# Mutating a nanobody against a DUF7683 domain-containing protein

The target, a DUF7683 domain-containing protein from an uncultured Campylobacterales bacterium: MIERYIDLFYKDDEKYNDLIVKQVKLPEVSTKELLEIFNTDDDDPDIIFVYKITVDQILEFKKHIDIDIDIDIDIDIYEYFLSCSSTE

The starting nanobody, numbered sequentially rather than by an antibody scheme: EVQLVESGGGLVQAGGSLRLSCAASGSIKSVLQTGWYRQAPGKQRVVVASINFRRMTNYSNSVKGRFTISRDNAKNTVYLQMNSLKPEDTAVYYCWLMTRRGDEYWGQGTQVTVSS

Modelled complex:
Amino acid sequence: MIERYIDLFYKDDEKYNDLIVKQVKLPEVSTKELLEIFNTDDDDPDIIFVYKITVDQILEFKKHIDIDIDIDIDIDIYEYFLSCSSTE
Amino acid sequence: EVQLVESGGGLVQAGGSLRLSCAASGSIKSVLQTGWYRQAPGKQRVVVASINFRRMTNYSNSVKGRFTISRDNAKNTVYLQMNSLKPEDTAVYYCWLMTRRGDEYWGQGTQVTVSS
């Protein structure tokens, strides 16, 4: 089982020593749904890699899944990444 | 800025094992994704194995059950344990990593040759 996340990091990584600010677990979504929104590597058909993502992509994803997920949006403070982990 | 040095390649008989190492030089504060690609003669370079900062691993179907990727964060080193090697595994193996800033780094490659 693959769990999907949007990870928030502080943009100033030297000041904050690359500490993750918040991990937002996404609802169960298919790779097909993710491919409609995110620019992924052709070498990664199951979307296992970590991808830096934009606020526009986050907003489009929220609209696509029609689920209210709580993500703090501030491009001056945060960087956002799409990631995953295994439940096994 | 960051250099990757692969080691552990060589010539091995089919059924044998090799362990590849990829050591990153310089300071790497955040490595979000890393892995191994390989390129066989006359073929395109393809992903073999990957591991992310959450320790999620992925393997190509041709190596599942035989290869194991691991990562030593203290040494900034990625390993590929290759067991039950086959002639089809003959290739140049490249280490790859991506930092938090989105920069990608590649090693120069190490030759693995599996004889029958």

Every structure and binding outcome here is a model's prediction, and none has been measured in an experiment.

## 1. L32K

What does lysine do in place of leucine in the nanobody's CDR1? L32K is predicted to weaken binding. L32 rests against target V50 and F81, and with lysine the model cannot place the binder reliably. A charge is probably unwelcome on this hydrophobic patch. The starting design remains the running best.

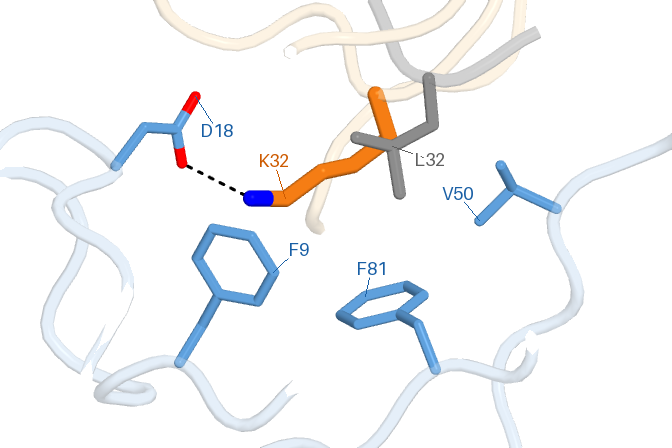
L32K near target F9, D18, V50 and F81, with the old side chain in gray, the new one in orange and target residues in blue. The close-ups each come from a single predicted structure, whose polar contacts are dashed; some don't hold up in repeat predictions, and the text doesn't count them.

## 2. N58L

How does the hydrophobic mutation N58L fare in CDR2? The predicted effect is positive. N58 touches only target I48, while leucine also reaches D44 and F49. A nonpolar side chain plausibly suits I48 and F49 better than an amide does. N58L joins the running best.

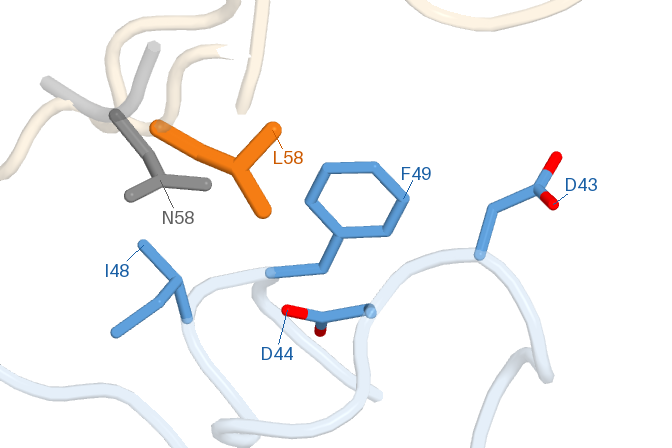
N58L with target D43, D44, I48 and F49.

## 3. R101G

What happens when R101G removes a side chain from CDR3? The nanobody is more likely to bind, by the model. The arginine's salt bridge with target D13 goes, but the glycine backbone hydrogen-bonds to target K52 and E79. Binder L32 also gains contact with target F9, and binder M98 with target F81. Glycine's flexibility may let the loop settle closer, outweighing the lost charge pair. R101G is carried forward.

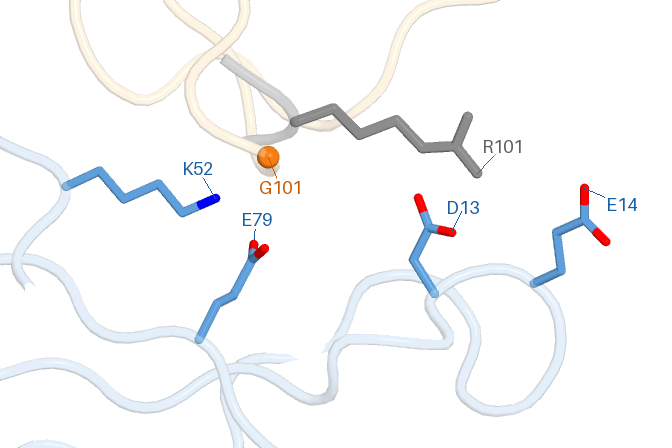
R101G with target D13, E14, K52 and E79.

## 4. S30T

Does the extra methyl group of S30T matter in CDR1? Predicted binding is about the same. Serine and threonine both hydrogen-bond to target D18 through backbone and side chain, so the methyl appears to add nothing. The running best keeps S30.

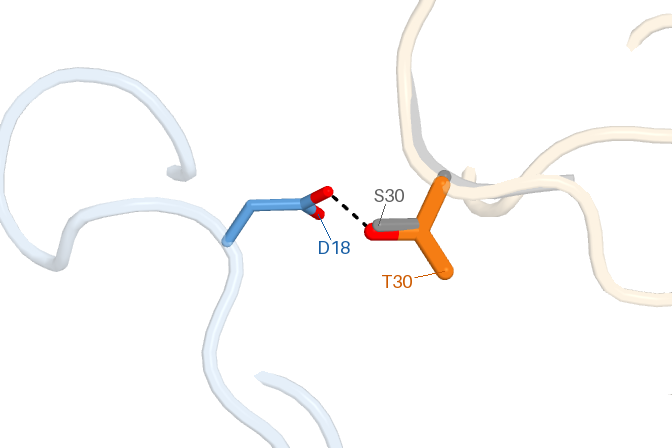
S30T with target D18.

## 5. L32N+G102L

What comes of L32N+G102L, which alters CDR1 and CDR3 together? The predicted effect is strongly negative. L32 had been lying against target F9, V50 and F81, with G102 just grazing target K52 and F81. The mutant has no dependable modelled pose. Losing a hydrophobic residue at 32 would echo step 1, but leucine may also crowd position 102, and this step cannot separate the two. Neither is kept.

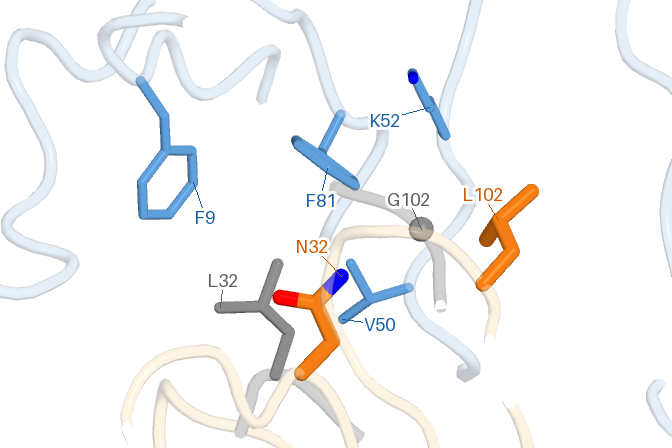
L32N+G102L with target F9, V50, K52 and F81.

## 6. R54Y+L58Y

How does CDR2 respond to two tyrosines, R54Y+L58Y? The binder is far less likely to bind, by the model. R54 had a salt bridge with target D7, a hydrogen bond to S83 and contacts with Y5, C84 and S85, whereas Y54 meets only target Q23. Y58 retains target I48 but trades D44 and F49 for I2 and S86.

The whole binder shifts, and its N52 loses both target V50 and a hydrogen bond to the C84 backbone. Either ring could be responsible, and both are dropped.

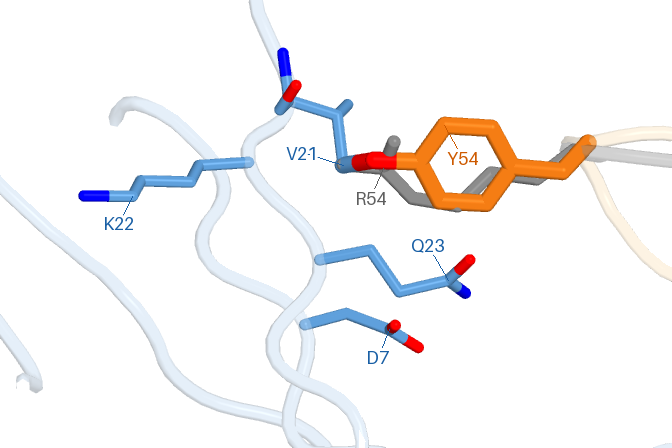
R54Y with target D7, V21, K22 and Q23, the old binder laid onto the new pose.

## 7. K29N

What follows when K29N takes a charge out of CDR1? Binding is predicted to weaken. K29 forms a salt bridge with target D13, while the shorter, neutral asparagine finds no lasting partner. Reach and positive charge both seem useful here, and K29 stays.

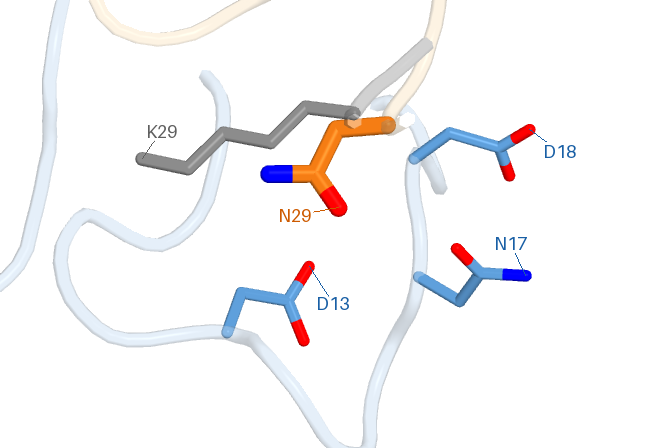
K29N with target D13, N17 and D18.

## 8. G102F

What does a phenyl ring bring to CDR3 in G102F? The mutation is predicted to weaken binding greatly. The ring does lean on target K52, which glycine only brushed. However, binder G101 loses its backbone hydrogen bond to that lysine, binder M98 loses target F81, and binder Q33 no longer presses against target V50. Bulk here probably disturbs the loop's fit, which may also have contributed in step 5. G102 is retained.

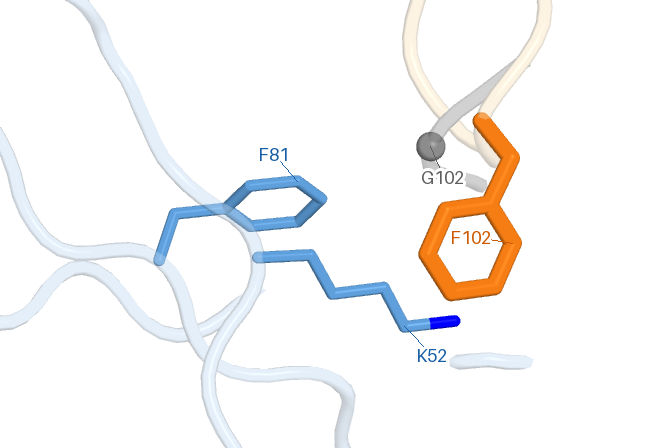
G102F with target K52 and F81.

## 9. K29R+M98F

How do the CDR1 and CDR3 mutations K29R+M98F work out together? They are predicted to strengthen binding. R29 preserves the salt bridge with target D13, and F98 covers target V50 and F81 as methionine did. Binder R100 gains close contact with target E79, while binder L32 loses target F9.

A rigid ring may fill the hydrophobic patch better, or arginine may pair better with the aspartate, but the similar contacts do not settle which matters. Both enter the running best.

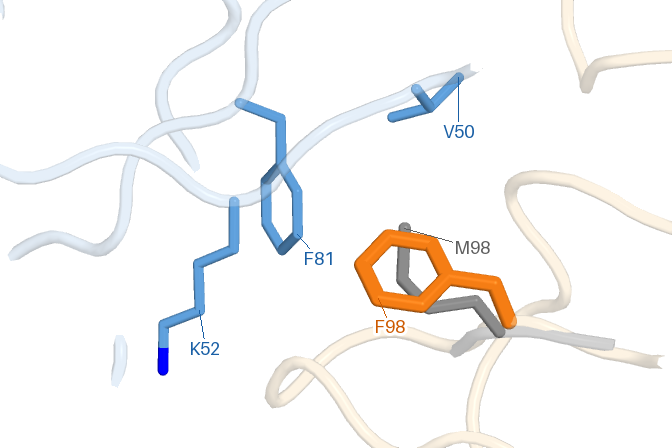
M98F with target V50, K52 and F81.

## 10. R54Y

What does R54Y do on its own? The predicted effect is roughly neutral. Tyrosine gives up the salt bridge with target D7 and the hydrogen bond to S83. In exchange it hydrogen-bonds to target D7 and Q23 while lying along Y5, S83 and S85.

A positive charge thus seems dispensable at 54. The result points to L58Y, or the pairing, as the trouble in step 6, although the background has since changed. The running best keeps R54.

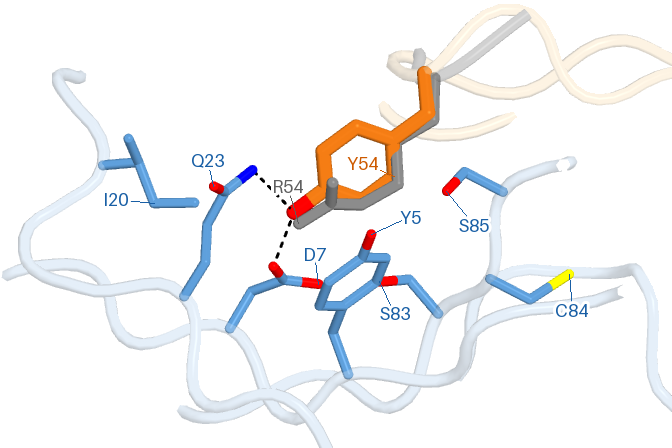
R54Y with target Y5, D7, I20, Q23, S83, C84 and S85.

## 11. F53I+R100Y

Where does F53I+R100Y, spanning CDR2 and CDR3, leave the design? By the model, it is much less likely to bind. F53 sits against target V50 and S83, and isoleucine holds on to neither. Y100 still touches target F9, D18 and F81, but lacks the arginine's salt bridges with D18 and E79 and its hydrogen bond to the Y10 backbone. Either loss could be costly, and both mutations are discarded.

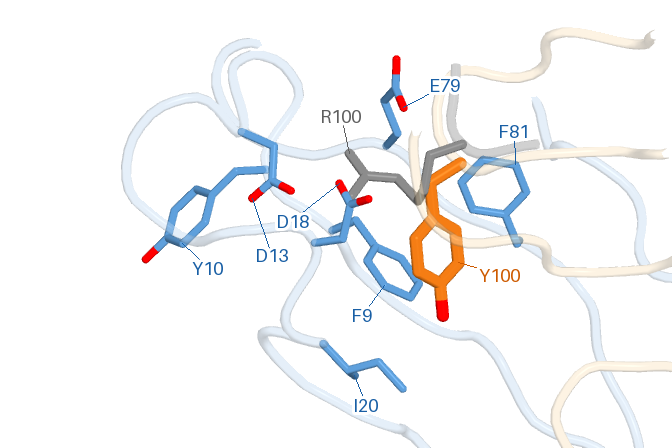
R100Y with target F9, Y10, D13, D18, I20, E79 and F81.

## 12. R100F

And if position 100 alone turns aromatic, with R100F? The predicted effect is negative. Phenylalanine stays against target F9 and D18, but has neither the arginine's polar bonds nor its contact with F81. Binder R29 picks up a salt bridge with target D18, apparently too little to compensate. The site seems to need more than a nonpolar surface, so R100 remains.

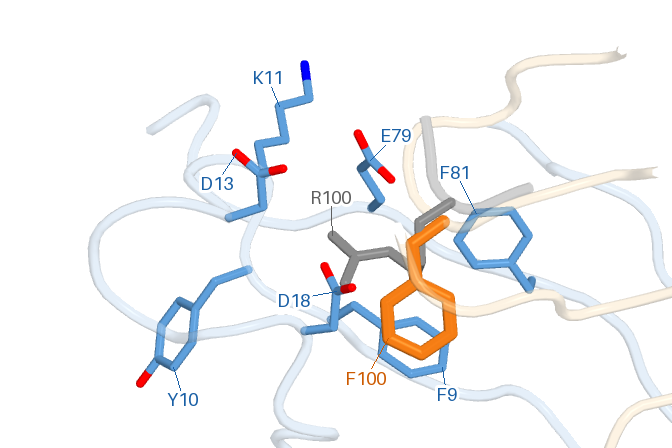
R100F with target F9, Y10, K11, D13, D18, E79 and F81.

## 13. T57I+G101T

What is the effect of T57I+G101T, with a branched side chain in each of CDR2 and CDR3? Together they are predicted to weaken binding. T57 only skims target I48, and isoleucine makes no consistent contact. T101 loses glycine's backbone hydrogen bonds to target K52 and E79, while binder R100 moves toward target D13 and loosens against E79 and F81. The larger changes surround 101, which makes it the likelier cause, though it is not tested alone. Neither mutation is kept.

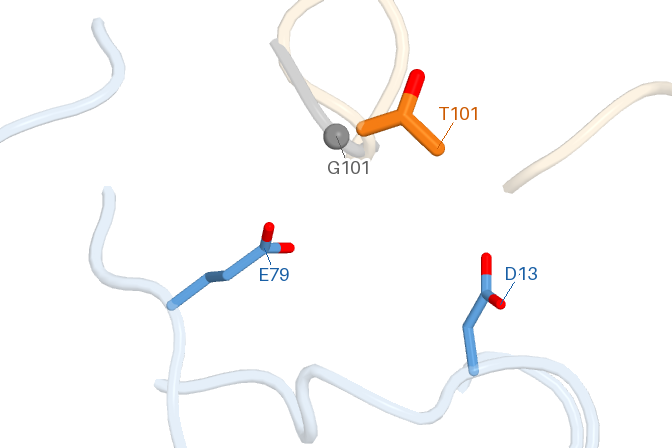
G101T with target D13 and E79.

## 14. N52V+R54W

How does a more hydrophobic CDR2, N52V+R54W, perform? The predicted effect is large and negative. Valine maintains contact with target V50 but cannot make the asparagine's hydrogen bond to the C84 backbone. Tryptophan leaves target Y5, D7, S83 and S85 and only grazes D18, as the binder shifts position. Since tyrosine is tolerated at 54, lost charge alone is an unlikely explanation. Tryptophan's bulk or the missing bond at 52 may be at fault. The running best is unchanged.

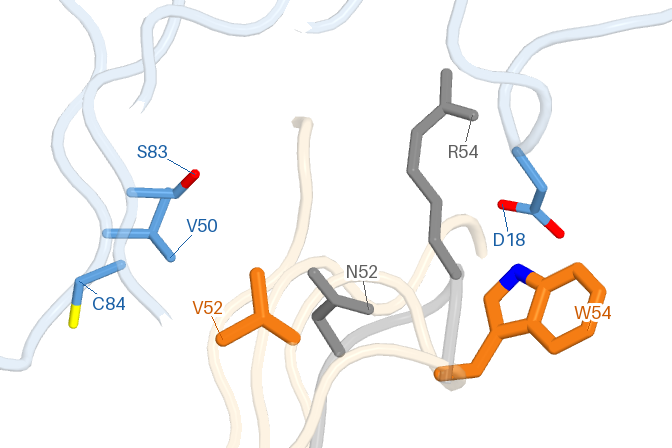
N52V+R54W with target D18, V50, S83 and C84, the old binder laid onto the new pose.

## 15. R100H

What about a polar ring in CDR3, as in R100H? The model finds this binder less likely to bind. Histidine keeps contact with target F9 and F81 and hydrogen-bonds to E79 and the Y10 backbone, yet forms no salt bridge with D18 or E79. As with tyrosine and phenylalanine, binder G101 also loses its bond to target K52. Arginine's length and charge appear hard to replace, and it stays.

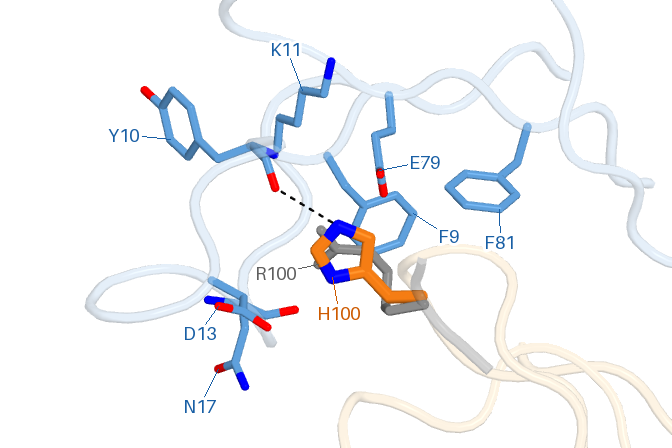
R100H with target F9, Y10, K11, D13, N17, E79 and F81.

## 16. T57R

What does an added charge do in CDR2, with T57R? Predicted binding is essentially unchanged. Like threonine, arginine only skirts target I48, so this position probably contributes little. T57 is kept.

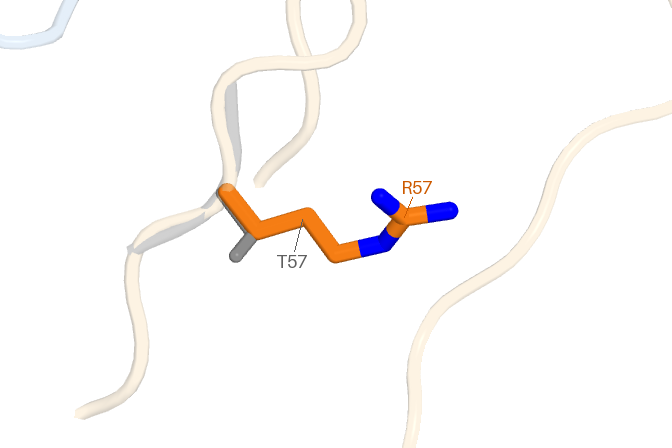
T57R, with no target residue close enough to be drawn.

## What this target wants from a binder

The best design overall comes from step 9 and carries K29R+N58L+M98F+R101G. By the model, it is far more likely to bind than the starting nanobody, and its interface is predicted with confidence.

The final sequence: EVQLVESGGGLVQAGGSLRLSCAASGSIRSVLQTGWYRQAPGKQRVVVASINFRRMTLYSNSVKGRFTISRDNAKNTVYLQMNSLKPEDTAVYYCWLFTRGGDEYWGQGTQVTVSS

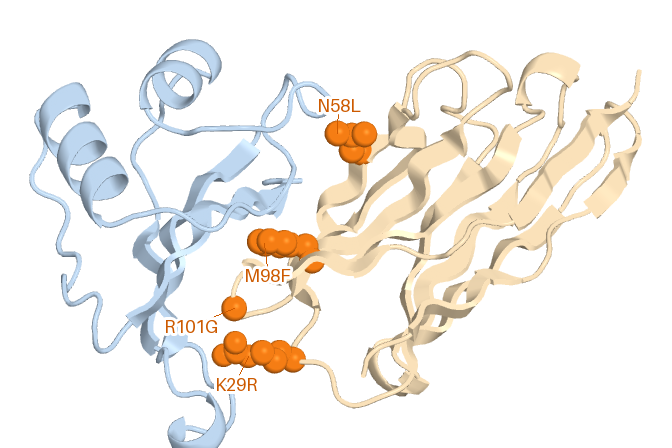
The whole final complex, with the target in pale blue, the binder in pale orange and the side chains that differ from the start as orange spheres.

The predictions favor nonpolar cover for the target's hydrophobic residues: binder L32 and F98 over target V50 and F81, and binder L58 beside target I48. Binder F53, M56 and W96 extend that cover, though none is varied alone.

For the target's acidic residues, they favor long, positive side chains: arginine at binder 100, bridging target D18 and E79, and arginine or lysine at binder 29, facing target D13. Binder 30 accepts serine or threonine, and 54 accepts arginine or tyrosine, each able to bond with target D7. Glycine is preferred at binder 101 and 102, where the backbone approaches target K52 and E79.

The predictions argue against lysine at binder 32, asparagine at 29, rings at 100 and bulk at 102. They also disfavor the paired CDR2 mutations that shift the binder and break the hydrogen bond from its N52 to the backbone of target C84.